Engineer: The target is a bacterial protein of the VOC family, and the binder is a nanobody.

Target sequence: MRSFHHMGLPTDERQPGEEYVAETKVYVTDPRAHRYKVEYLRYEPDTPVTGPVRDLPHIAYKVDDFETAMAEGKVLLGPFNPTPGLRVVFVEIDGAVVEFMEFERDSDLPWG

Starting nanobody: EVQLVESGGGLVQAGGSLRLSCVASGIDIGDDSMAWYRQPPGNERDWVATIEDDRLLYADSVKGRFTVSRDNAKNTLYLQMNSLEPEDTATYYCWDGTGFIWGQGTLVTVSS

This is the structural model for those sequences.
Amino acid sequence: MRSFHHMGLPTDERQPGEEYVAETKVYVTDPRAHRYKVEYLRYEPDTPVTGPVRDLPHIAYKVDDFETAMAEGKVLLGPFNPTPGLRVVFVEIDGAVVEFMEFERDSDLPWG
Amino acid sequence: EVQLVESGGGLVQAGGSLRLSCVASGIDIGDDSMAWYRQPPGNERDWVATIEDDRLLYADSVKGRFTVSRDNAKNTLYLQMNSLEPEDTATYYCWDGTGFIWGQGTLVTVSS
Repeated sequence: MRSFHHMGLPTDERQPGEEYVAETKVYVTDPRAHRYKVEYLRYEPDTPVTGPVRDLPHIAYKVDDFETAMAEGKVLLGPFNPTPGLRVVFVEIDGAVVEFMEFERDSDLPWG
Repeated sequence: EVQLVESGGGLVQAGGSLRLSCVASGIDIGDDSMAWYRQPPGNERDWVATIEDDRLLYADSVKGRFTVSRDNAKNTLYLQMNSLEPEDTATYYCWDGTGFIWGQGTLVTVSS
């Protein structure tokens, strides 16, 4: 099963409510607070994130078949755990950057 | 100071084998999601393999030929590469997905 979670949108502009993620050197917003589920990402110039994942918008799906979903395209970045209890991977499918998300539990995670 | 240092690259004939090592210092890679990527000359960085606990994941292009493993006592990640092909020519990078840390790379050249 695959359900839409958010659209990630890189930006150079500071956003209300952004929080810093030191490992990826990015300021991110909580997409659940946005009426259209947009996650803004403001990367610092020296971010270790490169290529399409940094440069392009992405669409993210919560999945229960993570390894099958991962195999549907070319892996761009991951798998990795941006927060405990969440595993993600970024994949190129038909020219789009798609994020697949696997949650240990659905109801209480900041992004779930 | 946290570092990942790759070694074991070199020139090898098609059909040959190499074993790459990635020694970590400043962190314990124990349960981290660890991966190998490669960057062919003039191309983007491609995912090769991931080890996460007991899960081993491989790009289709290397399945059956490459094996990722780790030795926690030596704090070292390995990539055994067999049946090498010219298309495997690339700089190979070690990645710690939990800490989001890249190594400096080791060059593998496969001659026909």

Where is the site?

Analyst: It centres on the target's strand from Lys74 to Leu77 and the following loop, Gly78 to Asn81. Around these lie helix residues Phe66, Glu67 and Met70, strand residue Arg87, and loops containing Glu23, Thr24, Pro48 and Val49. Numbering is sequential along each chain, not an antibody scheme. All structures and binding outcomes here are computed, and none is measured.

Engineer: The starting design is our incumbent. What does p.Gly97Leu, in its CDR3, do?

Analyst: It is predicted to impair binding severely. Glycine only grazes the target's Phe80, and with leucine no reliable complex emerges, leaving no new contacts to interpret.

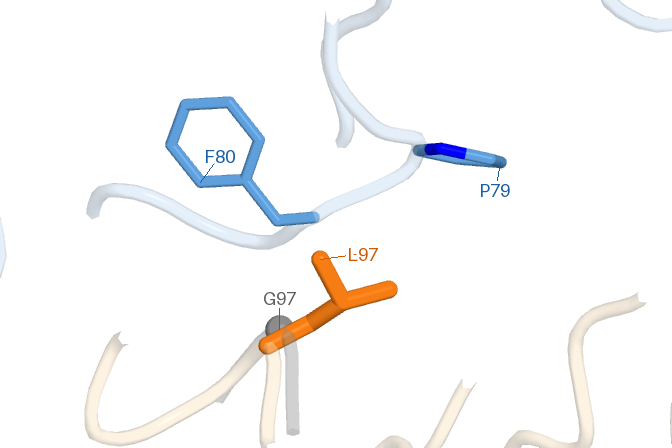
The p.Gly97Leu replacement near Pro79 and Phe80, with the old side chain gray, the new one orange and target residues blue. The close-ups each come from a single predicted structure, whose polar contacts are dashed; the description keeps to bonds found in a majority of the models.

Engineer: And p.Phe100Tyr, also in CDR3?

Analyst: That is far inferior by the score. Phenylalanine lies against the target's Glu23, Thr24, Pro48, Val49, Leu77 and Phe80, while the tyrosine variant has no dependable placement. An added hydroxyl may be awkward in this largely nonpolar patch.

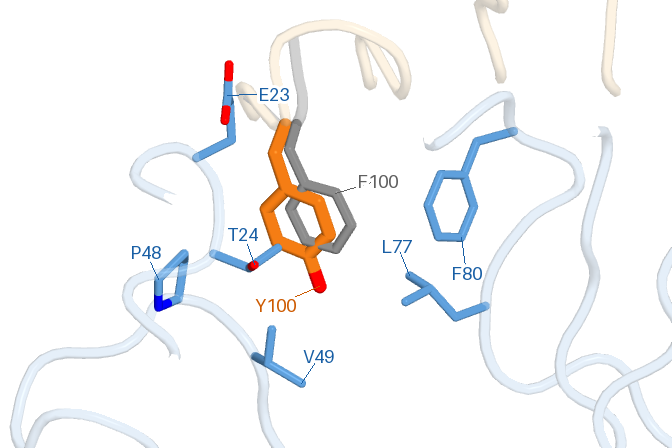
The p.Phe100Tyr replacement among target residues including Pro48, Val49, Leu77 and Phe80.

Engineer: What about p.Gly97Trp?

Analyst: Expect a weaker binder. Unlike glycine, tryptophan rests against the target's Glu23, Thr24 and Phe80 and hydrogen-bonds to the Asn81 backbone. But the binder's Ser33 loses its backbone bond to Pro79, its Trp95 leaves Gly78, and its Phe100 leaves Phe80. The new contacts seem to come at the expense of existing ones.

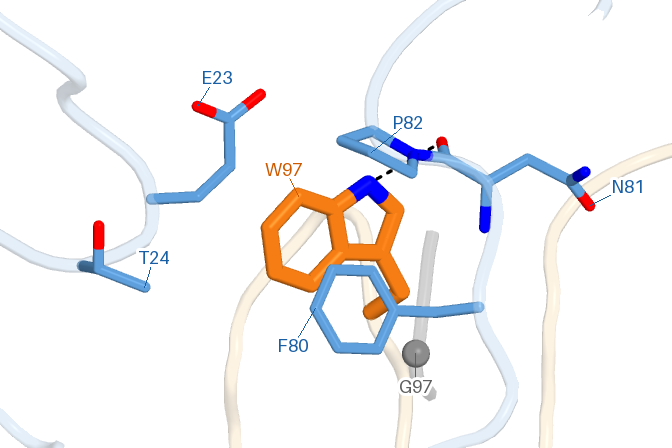
The p.Gly97Trp replacement beside the target's Glu23, Thr24, Phe80 and Asn81.

Engineer: How does the smaller, polar p.Gly97Asn fare?

Analyst: It too is inferior by the score. Asparagine touches the target's Gly78 and Pro79 and bonds to the Gly78 backbone, while the binder's Tyr37 shifts its bond from Gly78 to Leu76. Packing against the target's Met70 by Trp47, and against Pro79 by Thr50, disappears. Three quite different side chains fall short, so glycine's compactness or backbone freedom probably matters.

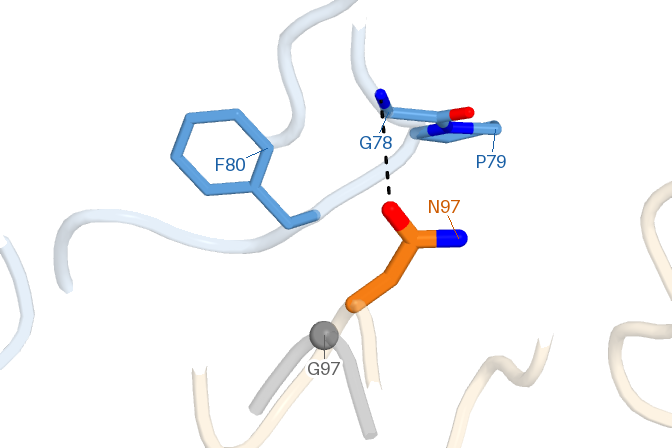
The p.Gly97Asn replacement with the target's Gly78, Pro79 and Phe80.

Engineer: The next round is p.Thr50Leu, in CDR2.

Analyst: A much weaker binder is expected. Threonine sits against the target's Pro79, and leucine yields no trustworthy pose. Crowding is plausible, though no contacts are available to confirm it.

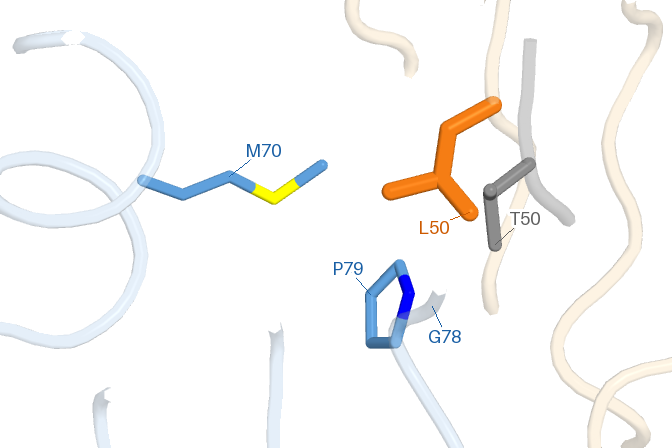
The p.Thr50Leu replacement near the target's Met70, Gly78 and Pro79.

Engineer: And p.Leu57Tyr, further along CDR2?

Analyst: It is predicted to improve binding and becomes the incumbent. Tyrosine keeps leucine's contacts with the target's Glu67 and Met70, reaches Pro79, and hydrogen-bonds to Glu67. A ring with a polar tip seems to suit this partly greasy, partly charged surface. The binder's Trp47 also gains a bond to the Gly78 backbone, and its Ser33 exchanges the Pro79 bond for one to Asn81, plus contact with Phe80.

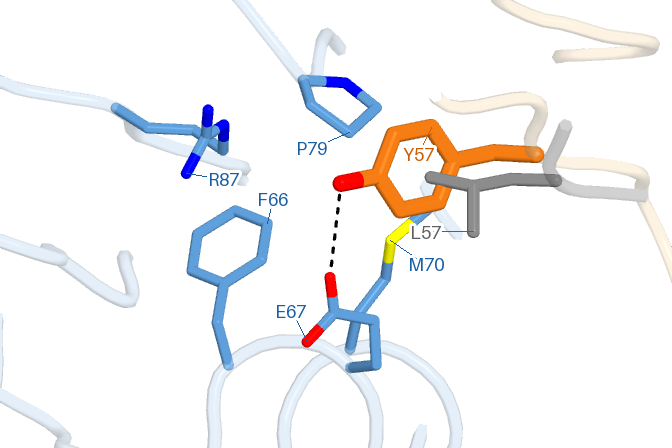
The p.Leu57Tyr replacement beside the target's Glu67, Met70 and Pro79.

Engineer: What does p.Phe100Tyr do with Tyr57 in place?

Analyst: It is inferior to the incumbent by the score. Tyrosine retains most of phenylalanine's partners but loses the target's Phe80. The binder's Trp47 and Trp102 also lose their bonds to the backbones of Gly78 and Pro48, respectively. The hydroxyl may unsettle the ring and its neighbours.

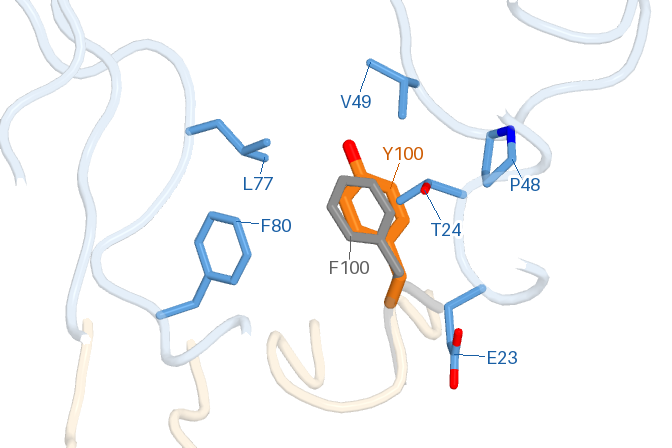
The p.Phe100Tyr replacement with the target's Thr24, Pro48, Leu77 and Phe80.

Engineer: How about the aliphatic p.Phe100Ile?

Analyst: The prediction is impaired binding. Isoleucine still meets the target's Thr24, Pro48 and Phe80, but not Glu23, Val49 or Leu77, and the binder's Trp47 loses its Gly78 bond. Hydrophobicity apparently cannot substitute for a ring's breadth.

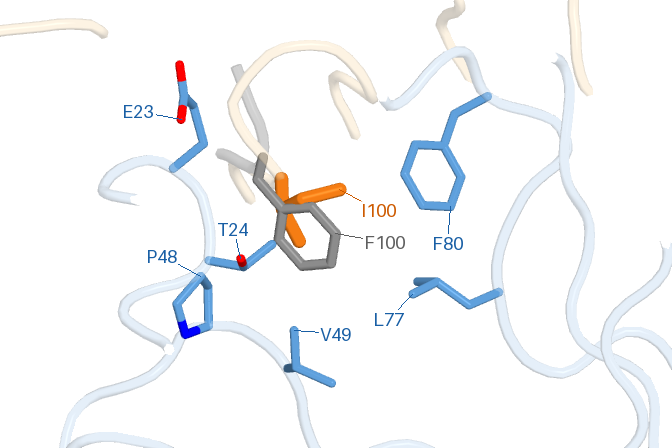
The p.Phe100Ile replacement among the target's Thr24, Pro48, Leu77 and Phe80.

Engineer: And its isomer, p.Phe100Leu?

Analyst: That is expected to be a far weaker binder. Leucine keeps the same reduced set of partners as isoleucine, and the Trp47 bond goes again. The binder's Ser33 also switches from the target's Asn81 back to Pro79. These contacts do not clearly explain the larger penalty.

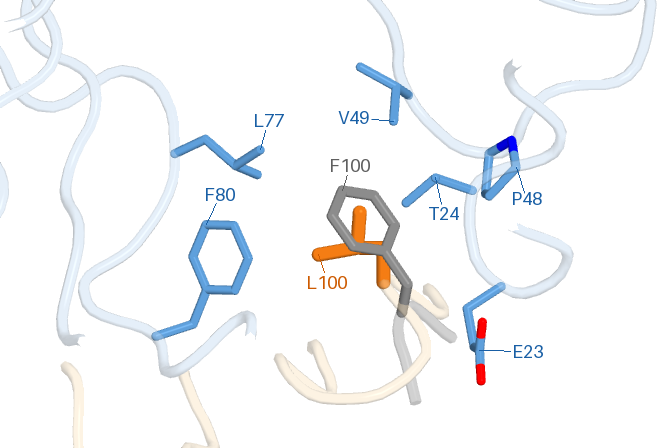
The p.Phe100Leu replacement near the target's Thr24, Pro48, Val49 and Phe80.

Engineer: What happens with p.Tyr57Thr in CDR2?

Analyst: It is predicted to impair binding. Threonine only brushes the target's Met70, giving up tyrosine's Glu67 bond and Pro79 contact. The gains that Tyr57 brought at the binder's Ser33 and Trp47 vanish too. Tyr57 stays, with its reach the likely advantage.

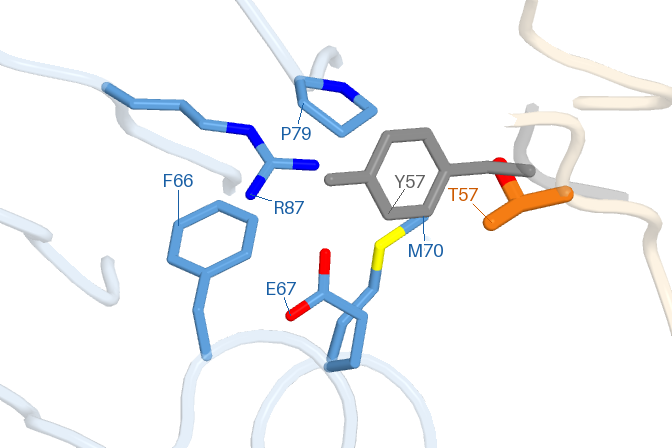
The p.Tyr57Thr replacement facing the target's Glu67, Met70 and Pro79.

Engineer: And nearby, p.Arg55Tyr?

Analyst: By the score, it is inferior. In the incumbent, arginine forms salt bridges with the target's Glu67 and Glu102, despite lying near the like-charged Arg87. Tyrosine hardly engages Glu67 or Arg87. The binder's Tyr57 gains a bond to Arg87, but its Trp47 loses the one to Gly78. Removing the repulsion apparently does not repay the lost attraction.

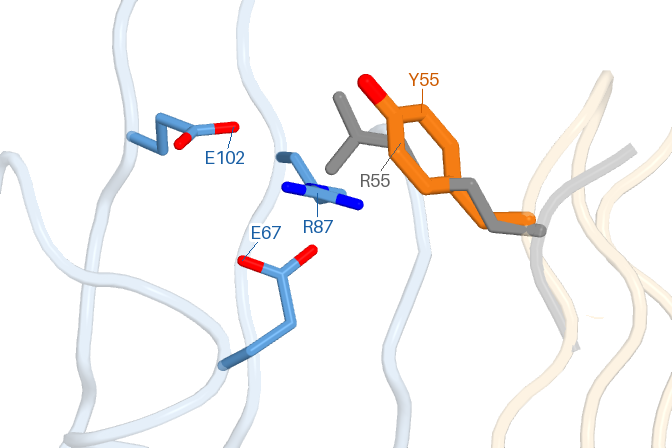
The p.Arg55Tyr replacement among the target's Glu67, Arg87 and Glu102.

Engineer: What does p.Trp95Phe do, at the base of CDR3?

Analyst: It is superior by the score and joins Tyr57 in the incumbent. Tryptophan contacts the target's Leu77, Gly78 and Phe80, whereas phenylalanine keeps only Leu77. Meanwhile the binder's Ser33 trades its Asn81 bond for the Pro79 backbone, and its Tyr57 reaches Phe66. The smaller ring may let the surrounding residues settle better, even though it touches less itself.

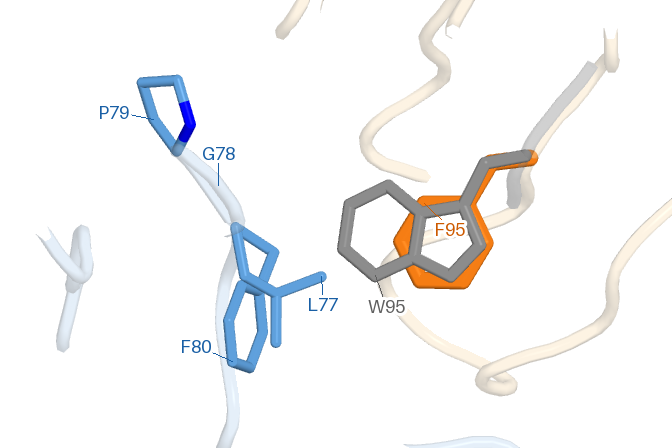
The p.Trp95Phe replacement beside the target's Leu77, Gly78 and Phe80.

Engineer: How does p.Asp53Glu, in CDR2, compare?

Analyst: Predicted binding is essentially unchanged, so the incumbent stays. Neither acid makes lasting contact with the target, which fits the indifference. The binder's Tyr57 loses touch with Phe66 at no evident cost.

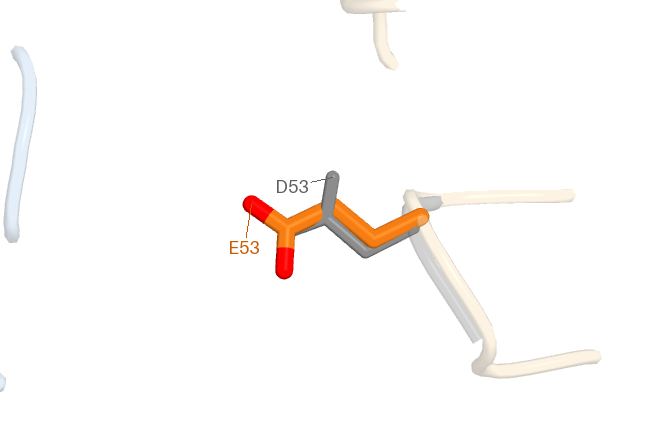
The p.Asp53Glu replacement, with no target residue close enough to be drawn.

Engineer: And p.Ser33Thr, in CDR1?

Analyst: Binding is predicted to suffer greatly. Serine bonds to the target's Pro79 backbone and lies against Phe80, but threonine only skims Pro79 and Asn81. The binder's Trp47 loses its hold on Gly78 and Pro79, and its Glu52 loses a bond to Asn81. The extra methyl group probably prevents a close approach to this loop.

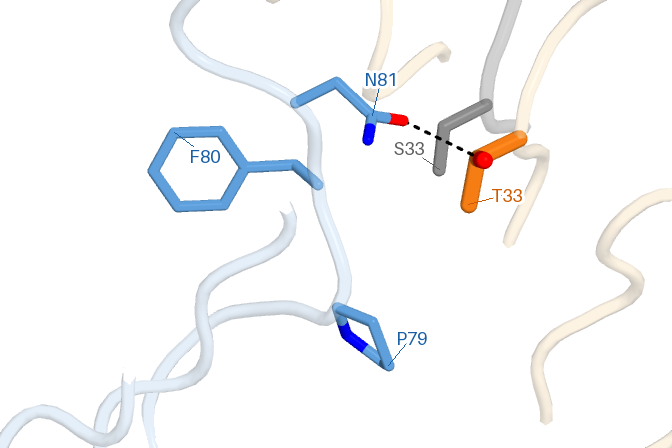
The p.Ser33Thr replacement next to the target's Pro79, Phe80 and Asn81.

Engineer: What about p.Glu52Leu, in CDR2?

Analyst: A stronger binder is expected, and it takes over as incumbent. Glutamate has a salt bridge to the target's Arg87 and a hydrogen bond to Asn81. Leucine gives up both, but stays against Arg87 and adds Pro79. The binder's Thr50 gains a bond to the Gly78 backbone and its Tyr57 gains one to Arg87, although its Arg55 loses the bridge to the target's Glu102. Covering proline with a nonpolar group may be worth more than a charge pair, which is costly to strip of water.

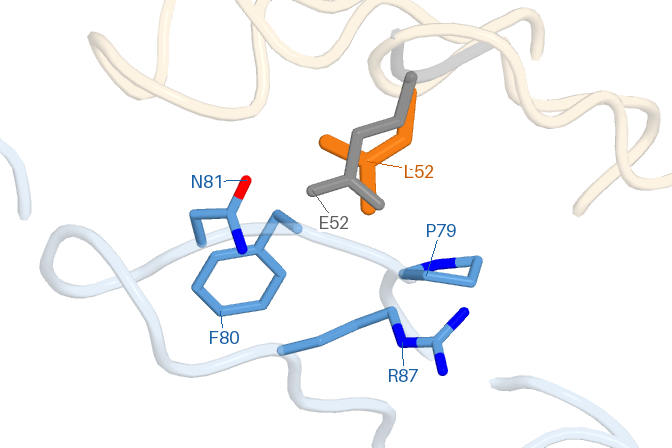
The p.Glu52Leu replacement with the target's Pro79, Asn81 and Arg87.

Engineer: How does p.Phe100Glu fare in CDR3?

Analyst: It is markedly inferior by the score. Of phenylalanine's target partners, glutamate keeps only Thr24 and Pro48. Besides losing the ring, it puts a negative charge in a mostly nonpolar patch near the target's Glu23, which is likely unfavourable.

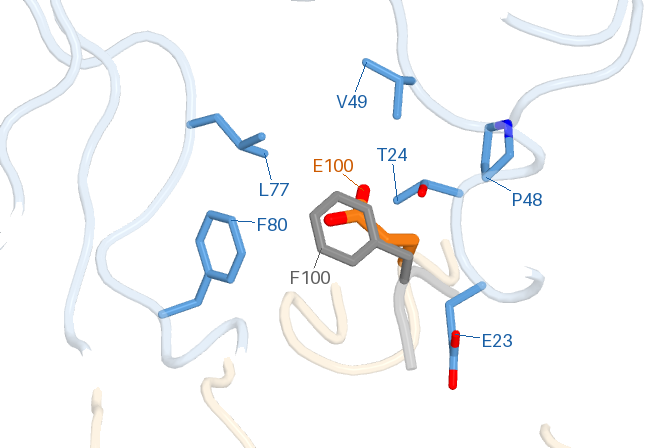
The p.Phe100Glu replacement among the target's Glu23, Thr24, Pro48 and Phe80.

Engineer: And p.Thr98Asn, in the same loop?

Analyst: It is about level by the score, so the incumbent stands. Threonine makes only glancing contact with the target's Glu23, and asparagine does likewise with Glu23 and Asn81. The position seems peripheral.

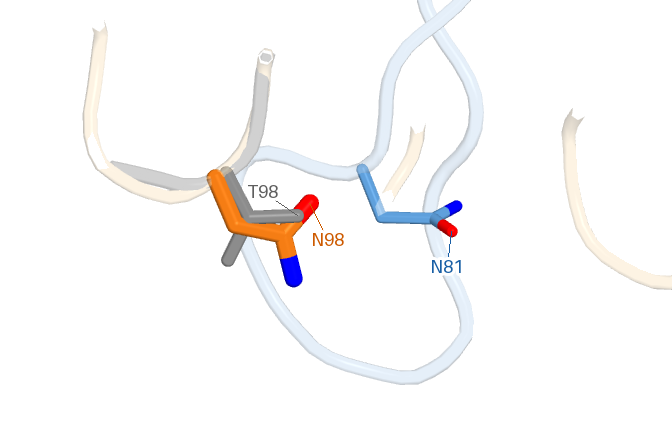
The p.Thr98Asn replacement near the target's Asn81.

Engineer: Which design is best overall?

Analyst: The one carrying p.Glu52Leu/p.Leu57Tyr/p.Trp95Phe. It is expected to be a much stronger binder than the starting design, and its interface is modelled with confidence.

Final nanobody: EVQLVESGGGLVQAGGSLRLSCVASGIDIGDDSMAWYRQPPGNERDWVATILDDRLYYADSVKGRFTVSRDNAKNTLYLQMNSLEPEDTATYYCFDGTGFIWGQGTLVTVSS

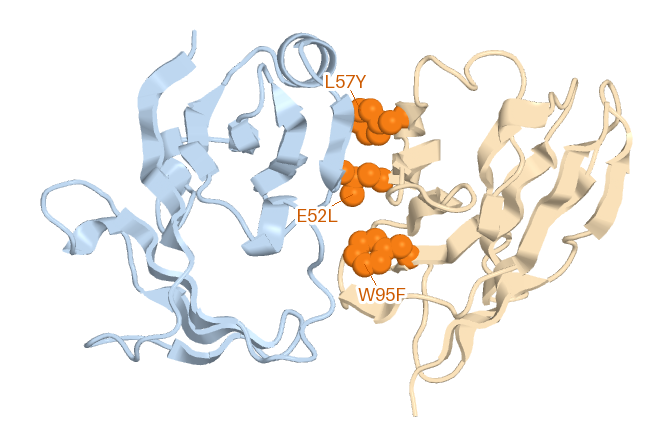
The final complex, with the target pale blue, the binder pale orange and side chains that differ from the start as orange spheres.

Engineer: So what does this target want from a binder?

Analyst: The predictions favour a close fit around the target's Gly78 and Pro79, whose backbone forms hydrogen bonds with the binder's Ser33, Tyr37, Trp47 and Thr50. Trp47 also covers the target's Met70 and Val75, and the binder's Asp46 pairs with Lys74, though these framework positions go unvaried.

On one side, they favour the binder's Phe100, a plain aromatic ring spanning the patch around the target's Pro48, Val49, Leu77 and Phe80, with Phe95 rather than tryptophan against Leu77. On the other, they favour nonpolar Leu52 over the target's Pro79, and Tyr57, whose ring covers Met70 while its hydroxyl can bond to Glu67 and Arg87. Arginine is preferred to tyrosine at binder position 55, although its salt bridges do not persist in the final model.

Conservative replacements at binder positions 53 and 98 make little predicted difference. What the predictions disfavour is added bulk at the binder's Ser33, Thr50 or Gly97, a short side chain at 57, and an aliphatic, hydroxyl-bearing or acidic substitute for Phe100.